The target is a DUF5615 domain-containing protein from Chloroflexota.

Target sequence: MQGTTSGERSIRLYVDTDITPKLARILRSRGYDVVSAHEIGLAEVTDEGHMTFAAAKRRALLSCNARDFTPIFEDYWFAGRDHSGVIVSAQLELGEMLRRVMAFLDNVTADEMRNNWKNLAEFAERSQS

Starting minibinder sequence: SRREREREAKREALERLARRFPDRDFVVIVAPPSGTVIGVEKDDDDSLARLYRVGPDGTIEEREVELPQ

Predicted complex (target, then binder):
């Protein structure tokens, strides 16, 4: 039974400014450790600033802006700087993003995510109607 | 250049934070519209985001941010 994540192996998430802070609030109400840049006064920082904060607090960064985070991720790799991972997503309606993030957080550990790059599309459901 | 001024502002803010809190480890970020330098204590703060606003005169204002439920 691995539906709920807690403890040191669970991903702790930082959500950048392109994503509604409602996502973080809902995820926290369901027991996930999630913060939004909007909620902590970082809405005006650059993408590098978001990455710097997320890495410093050992949080995986969730963003819809893969294009801008690709060179930042590469800079960390080249410099040998540690981070807790970058998770990218297409723009999605809140309900679908919530579903994918929950599936992601339930199935990917913080250790797996360390220094890694992943896409929420891995958790797109196959619809059968 | 703007990049050089930002780099120097970050360095100065880091020095001030290190002087005020010598046993802590910081990174700094800049909020471009305001030019505010924000000090972020490294390592996990499980329940709080603690931020340090570093003013142009070198004043340091600590702010604990509690996440809404």
């Amino acid at each position: 039974m691995q539906g709920t994540t807690s403890g040191e192996r669970s991903i702790r998430l930082y959500v950048d400014t392109d994503i509604t802070p409602k996502l973080a609030r809902i995820l926290r109400s369901r027991g996930y450790d999630v913060v939004s840049a909007h909620e902590i006064g970082l809405a005006e920082v650059t993408d590098e600033g978001h990455m710097t904060f997320a890495a410093a607090k050992r949080r995986a960064l969730l963003s819809c802006n893969a294009r801008d985070f690709t060179p930042i991720f590469e800079d960390y790799w080249f410099a040998g700087r540690d981070h807790s991972g970058v998770i990218v997503s297409a723009q999605l309606e809140l309900g679908e993003m919530l579903r994918r993030v929950m599936a992601f957080l339930d199935n990917v550990t913080a250790d797996e995510m360390r220094n890694n790059w992943k896409n929420l599309a891995e958790f797109a459901e196959r619809s059968q109607s | 250049s703007r990049r050089e001024r930002e780099r120097e502002a970050k360095r100065e803010a880091l020095e001030r934070l290190a002087r005020r809190f010598p046993d802590r480890d910081f990174v700094v970020i800049v909020a471009p519209p305001s030019g505010t330098v924000i000090g972020v204590e490294k390592d996990d703060d499980d329940s709080l985001a603690r931020l340090y606003r570093v003013g142009p005169d070198g004043t340091i204002e600590e702010r604990e941010v509690e996440l809404p439920q």

Every structure here is a prediction, and every effect on binding is computed from those structures rather than measured.

## Variant 1

We change the binder's aspartate 45 to asparagine, aspartate 46 to alanine and leucine 51 to alanine. Of the two designs, the better predicted binder is by far the parent, our starting sequence. In the parent, both aspartates only graze target Arg12, while Leu51 brushes target Ile40, Leu42 and Phe53. The variant cannot be placed reliably, a result those faint contacts don't explain.

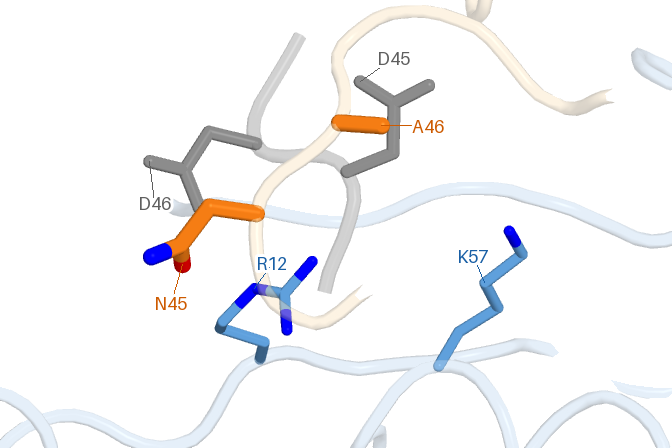
Aspartate 46 to alanine and aspartate 45 to asparagine, with old side chains gray, new ones orange, and target Arg12 and Lys57 blue. Throughout, dashed lines are the polar contacts of just the one model drawn; the text follows the consensus of the predictions, so the two can differ.

## Variant 2

Now take valine 30 to leucine, aspartate 46 to leucine and arginine 63 to phenylalanine; predicted affinity rises over the parent's. The binder shifts, and its Leu30 gains a backbone hydrogen bond with target Thr46. Loop position 46, previously hardly engaged, now hydrogen-bonds through its backbone to target Arg12 and lies against Arg12, Lys57 and Arg58. Their long carbon stems plausibly suit leucine. Binder Phe63 merely skims target Ile40. We carry all three substitutions forward.

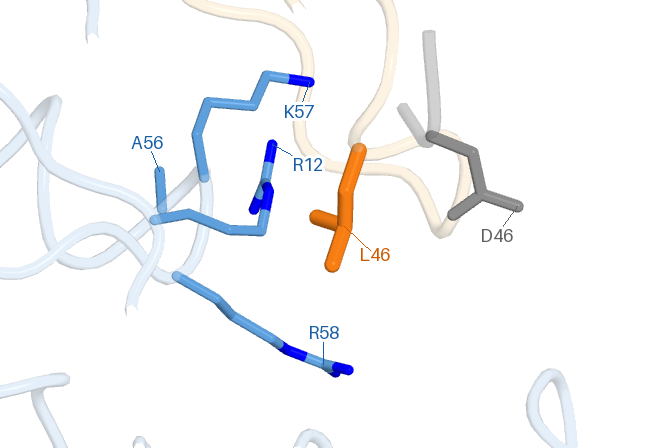
Aspartate 46 to leucine, with the old binder overlaid on the new pose, beside target Arg12, Ala56, Lys57 and Arg58.

## Variant 3

For isoleucine 29 to phenylalanine, alanine 31 to leucine and arginine 53 to lysine, the computation gives weaker binding. On the binder's first strand, Ile29 rests on target Val45, Gly49 and Thr52, and phenylalanine also reaches Leu42 and Phe53. But the backbone bond to target Thr46 disappears, as does binder Pro33's contact with target Glu44. The added bulk may push the strand out of position.

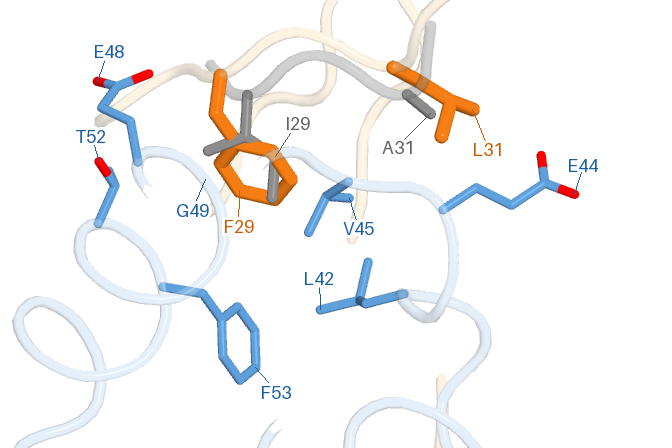
Isoleucine 29 to phenylalanine and alanine 31 to leucine, among target residues including Glu44, Val45, Thr52 and Phe53.

## Variant 4

Next come isoleucine 29 to glutamine and proline 68 to histidine. Between parent and variant, the prediction strongly favors the parent. There, binder Ile29 covers a largely nonpolar patch, and Pro68 meets target Arg28, Asp33 and Val35. No dependable complex emerges for the variant, perhaps because burying glutamine's amide on that patch is costly.

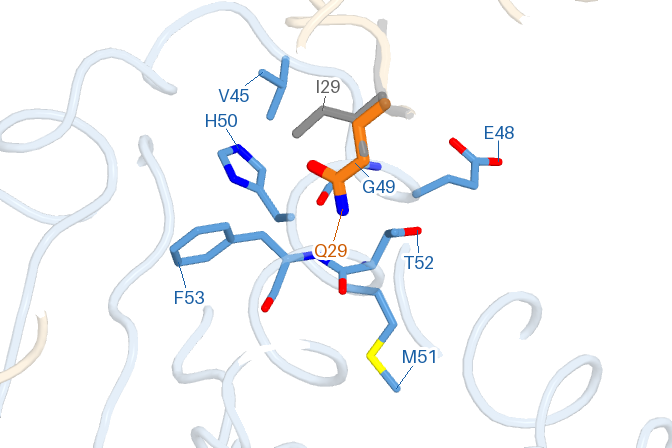
Isoleucine 29 to glutamine, overlaid on the parent's pose, near target Val45, Gly49, Thr52 and Phe53.

## Variant 5

With aspartate 43 to glutamine, aspartate 44 to phenylalanine and alanine 49 to leucine, modelled affinity falls far below the parent's. The parent's Asp43 forms a salt bridge with target Lys57, its Ala49 sits against target Phe53, and its Asp44 has no regular partner. The variant's placement is uncertain; lost charge and crowding at Phe53 are both possible causes.

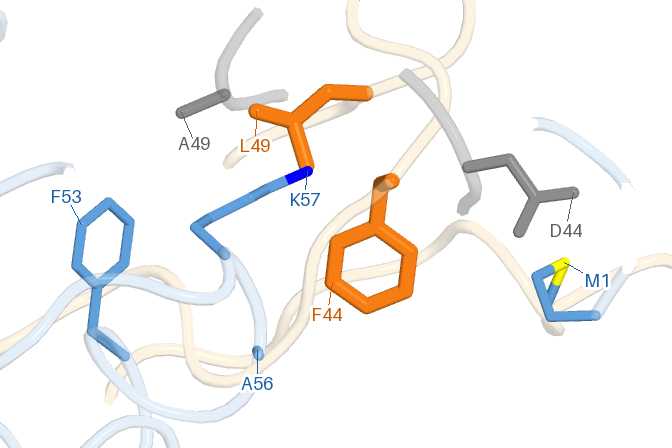
Alanine 49 to leucine and aspartate 44 to phenylalanine, overlaid on the parent's pose, with target Phe53, Ala56 and Lys57.

## Variant 6

Isoleucine 29 to threonine, alanine 31 to phenylalanine and leucine 48 to arginine give much weaker computed binding. The variant finds no convincing position. Threonine offers less nonpolar surface to target Val45 and Thr52, and phenylalanine needs more room than alanine did beside target Glu44. Arginine also brings a positive charge where the binder's backbone bonded to target Lys57. Any of these could contribute.

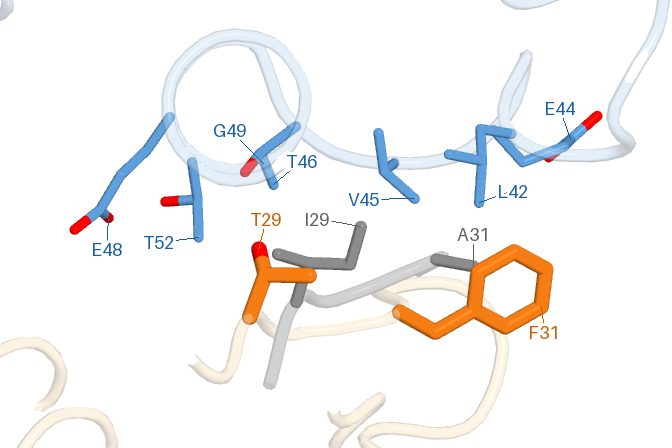
Isoleucine 29 to threonine and alanine 31 to phenylalanine, with target residues including Glu44, Val45, Gly49 and Thr52.

## Variant 7

Here we change threonine 36 to phenylalanine and leucine 46 back to aspartate. Of the two, the parent is expected to bind better. Binder position 36 makes no lasting contact either way. Asp46 gains salt bridges to target Arg12 and Lys57, but gives up leucine's packing against Lys57 and Arg58 and the backbone bond to Arg12. Packing seems to count for more here than charge pairing, though Phe36 could act indirectly.

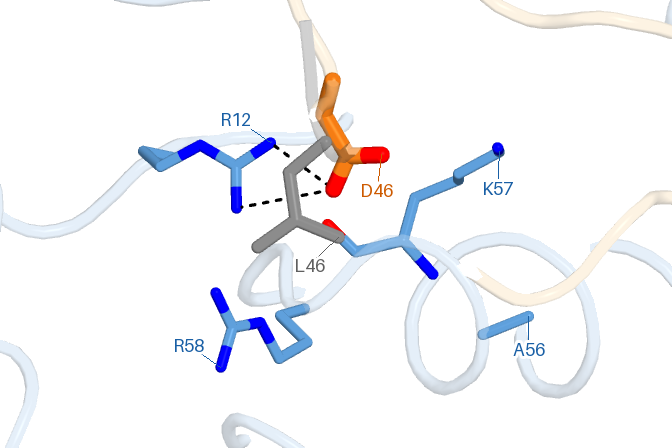
Leucine 46 to aspartate, beside target Arg12, Ala56, Lys57 and Arg58.

## Variant 8

Take leucine 48 to threonine, valine 65 to alanine and proline 68 to serine; predicted affinity increases relative to the parent. Binder Thr48 keeps the backbone bond to target Lys57, and Ala65 still meets target Ile40. Ser68 largely releases proline's hold on target Arg28, Asp33 and Val35. Meanwhile, the backbones of binder Asp45 and Leu67 gain hydrogen bonds to target Lys57 and Arg59, respectively. Smaller side chains and a freer tail may let the binder settle in. This becomes the parent.

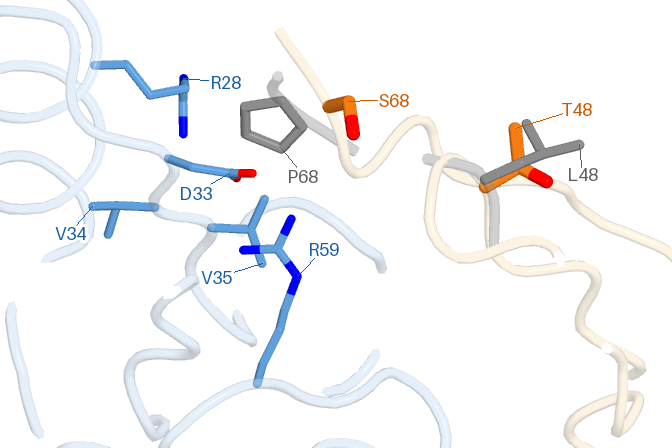
Proline 68 to serine and leucine 48 to threonine, with target Arg28, Asp33, Val35 and Arg59.

## Variant 9

For threonine 48 to lysine, glutamate 66 to valine and leucine 67 to tryptophan, computed binding is far weaker. The parent's Glu66 has no stable target partner, but its Leu67 nestles among target Val35, Ile40, Phe53 and Lys57. Tryptophan may not fit there, and binder Lys48 may repel target Lys57. Without a trustworthy model of the complex, both remain guesses.

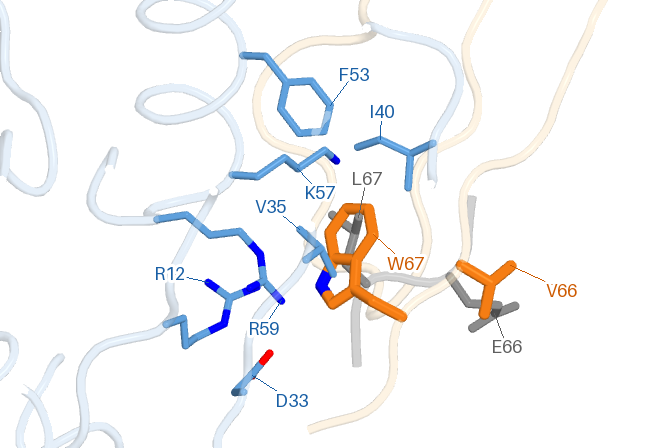
Leucine 67 to tryptophan and glutamate 66 to valine, overlaid on the parent's pose, near target Val35, Ile40, Phe53 and Lys57.

## Variant 10

We turn to valine 27 to alanine, leucine 46 to arginine and arginine 53 to methionine. The better predicted binder is the parent, by a wide margin. The variant's binding mode is unresolved. Alanine shortens a side chain that rested on target Thr52, and Arg46 would face target Arg12, Lys57 and Arg58, where repulsion is likely. The parent's Arg53 only grazes target Gly41.

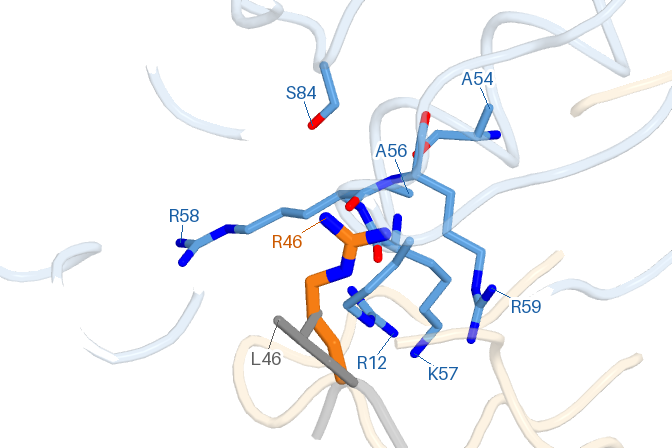
Leucine 46 to arginine, overlaid on the parent's pose, among target residues including Arg12, Lys57, Arg58 and Arg59.

## Variant 11

With valine 27 to methionine and aspartate 43 to serine, expected affinity drops sharply from the parent's. No reliable arrangement emerges. Methionine may be too long for valine's place against target Thr52, and neutral serine cannot replace the salt bridge to target Lys57.

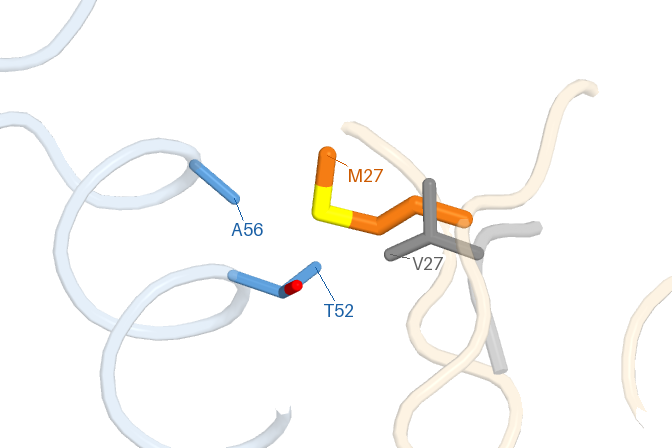
Valine 27 to methionine, beside target Thr52 and Ala56.

## Variant 12

Leucine 30 to glutamine and proline 32 to histidine give much weaker computed binding. Binder Gln30 touches target Val45 and bonds to Thr46's backbone, but the backbone-to-backbone pairing is gone. His32 loses proline's contact with target Thr46, and binder Ala31 and Pro33 both leave target Glu44. This stretch appears to depend on its precise shape.

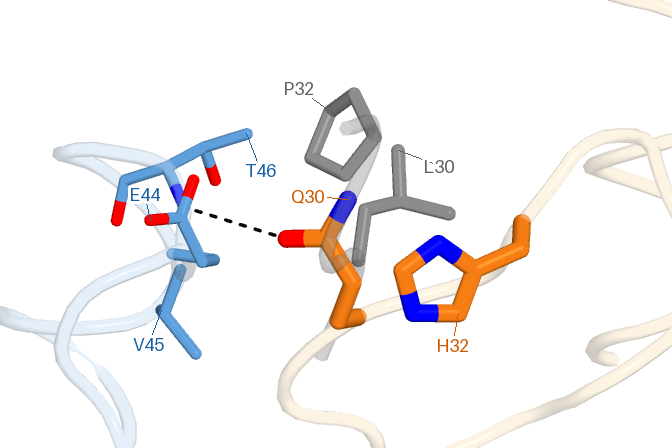
Leucine 30 to glutamine and proline 32 to histidine, along target Glu44, Val45 and Thr46.

## Variant 13

Consider isoleucine 29 to leucine, arginine 53 to threonine and glutamine 69 to tyrosine. Of the pair, the parent is predicted to bind far better. Its Arg53 and Gln69 scarcely reach the target, so suspicion falls on Ile29, whose branching may suit target Val45, Gly49 and Thr52. The variant's position is too uncertain to confirm that.

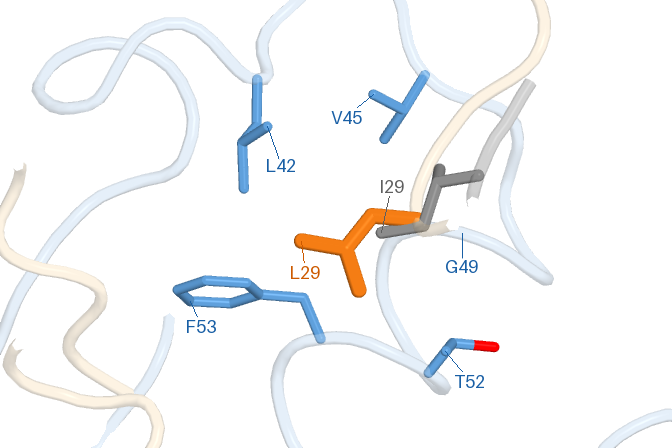
Isoleucine 29 to leucine, overlaid on the parent's pose, with target Leu42, Val45, Gly49, Thr52 and Phe53.

## Variant 14

Now arginine 24 to tyrosine and isoleucine 60 to valine; modelled affinity decreases greatly relative to the parent. Neither binder residue consistently touches the target in the parent, yet the variant has no well-defined place on it. The contacts offer no explanation.

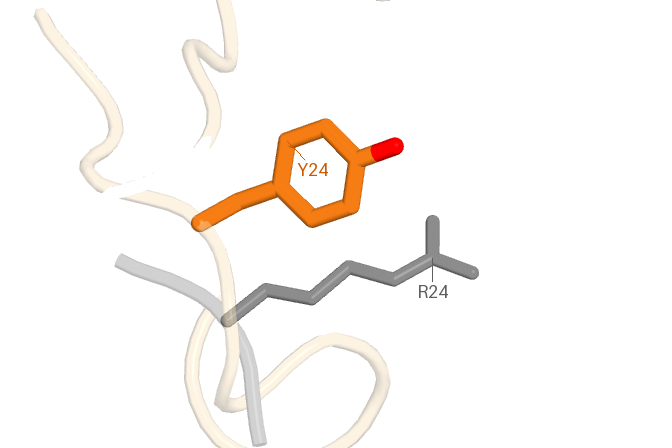
Arginine 24 to tyrosine, overlaid on the parent's pose, with no target residue near enough to draw.

## Variant 15

For leucine 30 to phenylalanine, alanine 31 to isoleucine and leucine 46 to alanine, the computation gives far weaker binding. The binder shifts. Its Phe30 loses the backbone bond with target Thr46, and Ile31 only brushes target Glu44 and Val45, where alanine sat closely. Ala46, presumably too short, leaves target Arg12, Lys57 and Arg58. Two separate anchors loosen together.

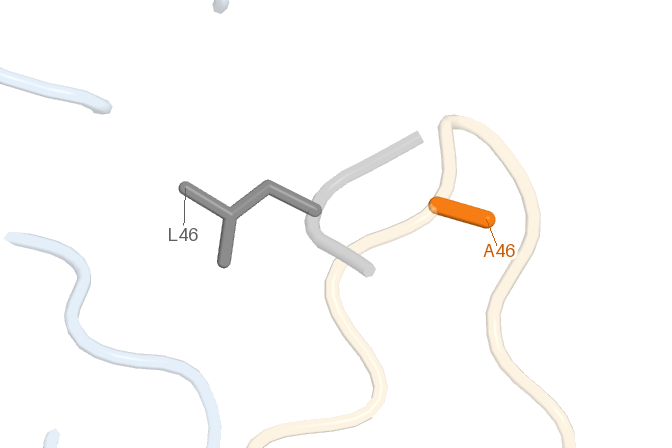
Leucine 46 to alanine, with the old binder overlaid on the new pose and no target residue near enough to draw.

## Variant 16

We change leucine 30 to asparagine and proline 33 to lysine. Of the two, the better predicted binder is the variant. Binder Asn30 keeps the backbone pairing with target Thr46, and Lys33 lies against target Glu44 as proline did. The gains come elsewhere: Glu44 acquires a hydrogen bond from binder Ser34's backbone and a salt bridge with binder Arg53, although binder Ala31 leaves target Val45. A more flexible, positively charged loop may suit that glutamate. We keep both substitutions.

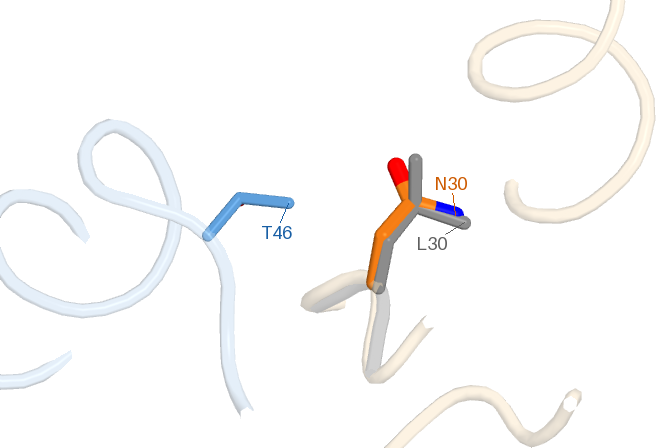
Leucine 30 to asparagine, beside target Thr46.

## Variant 17

With isoleucine 29 to leucine, asparagine 30 to leucine and proline 32 to methionine, predicted affinity falls far below the parent's. Binder Leu29 adds target Leu42 to isoleucine's contacts, but Leu30 loses the backbone bond to target Thr46, and Met32 loses proline's packing there. Binder Ser34's bonds to target Glu44 also vanish. Broader packing at position 29 apparently cannot compensate.

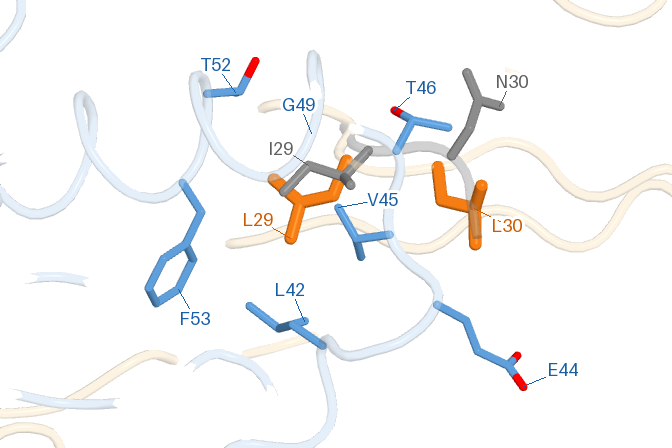
Isoleucine 29 to leucine and asparagine 30 to leucine, with target residues including Leu42, Glu44, Thr46 and Phe53.

## Variant 18

Lysine 10 to arginine, asparagine 30 to leucine and proline 32 to methionine give much weaker computed binding. On the binder's helix, Arg10 turns a marginal contact with target Glu48 into a salt bridge. Leu30 keeps the bond to target Thr46, and Met32 spreads across target Glu44 through Thr46, pairing backbones with Glu44. However, binder Ile29 leaves target Phe53, and Glu44 loses binder Ala31's packing and Ser34's backbone bond. This mixed exchange doesn't readily explain so large a drop.

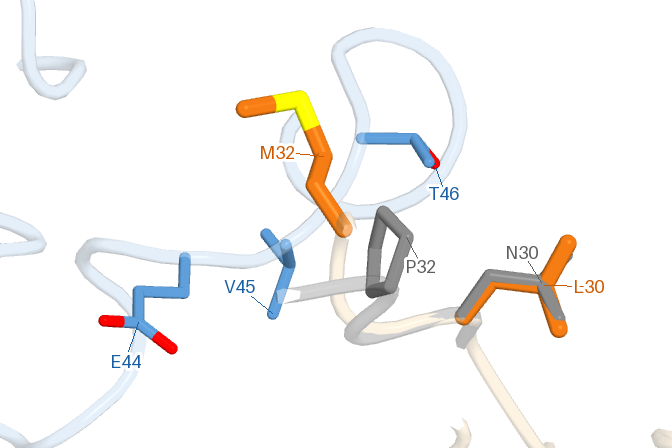
Proline 32 to methionine and asparagine 30 to leucine, along target Glu44, Val45 and Thr46.

## Variant 19

Take arginine 3 to glutamate, leucine 51 to lysine and leucine 67 to alanine. Between the two, the parent is much the better predicted binder. Its Arg3 has no consistent target contact, but both leucines lean on target Phe53, and Leu67 also meets target Val35, Ile40 and Lys57. Charging one position and trimming the other probably undermines that packing, and the variant cannot be placed with confidence.

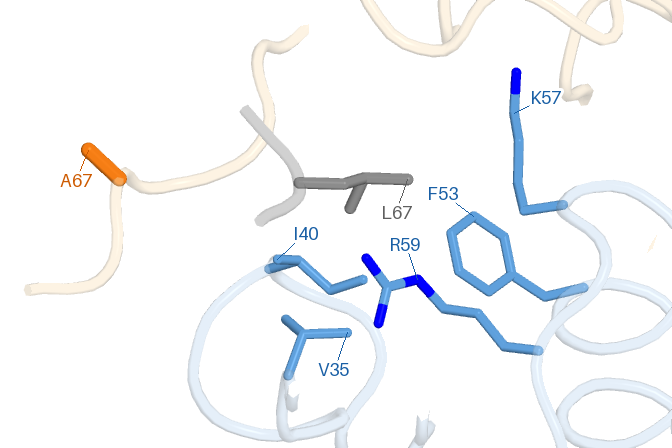
Leucine 67 to alanine, overlaid on the parent's pose, with target Val35, Ile40, Phe53, Lys57 and Arg59.

## What the predictions favor

The best design overall is variant 16, predicted to bind far better than the start. It carries valine 30 to asparagine, proline 33 to lysine, aspartate 46 to leucine, leucine 48 to threonine, arginine 63 to phenylalanine, valine 65 to alanine and proline 68 to serine.

Its sequence: SRREREREAKREALERLARRFPDRDFVVINAPKSGTVIGVEKDDDLSTARLYRVGPDGTIEEFEAELSQ

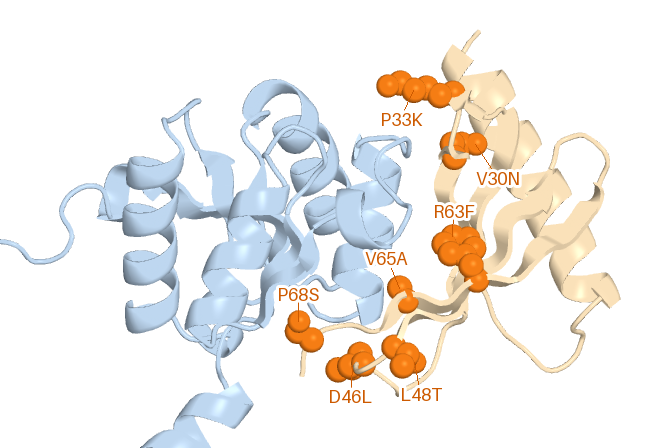
The whole final complex, with the target pale blue, the binder pale orange and side chains that differ from the start as orange spheres.

Because substitutions always come in groups here, preferences at single positions are inferences. The predictions favor a closely fitted aliphatic face: binder Val27 and Ile29 on the target helix around Thr52, Ile38 on target Leu42, and Val40, Ala49, Leu51 and Leu67 around target Phe53. Every variant replacing Ile29 fares worse, even when it touches more of the target.

Along the target's loop from Glu44 to Thr46, they favor backbone pairing at binder position 30, where asparagine and leucine can both serve, followed by a small Ala31 and a rigid Pro32. Binder Lys33, Ser34 and Arg53 give target Glu44 polar and positive partners.

At the target's basic patch of Arg12, Lys57 and Arg58, they favor leucine at binder position 46, an acid at 43, and backbone hydrogen bonds from 45 and 48.

They argue against bulk at binder position 31, replacing Pro32, a charged or tiny residue at 46, and resizing the central aliphatic side chains or making them polar. An extra salt bridge or broader contact seems a poor trade when it disturbs the packing and backbone bonds already in place.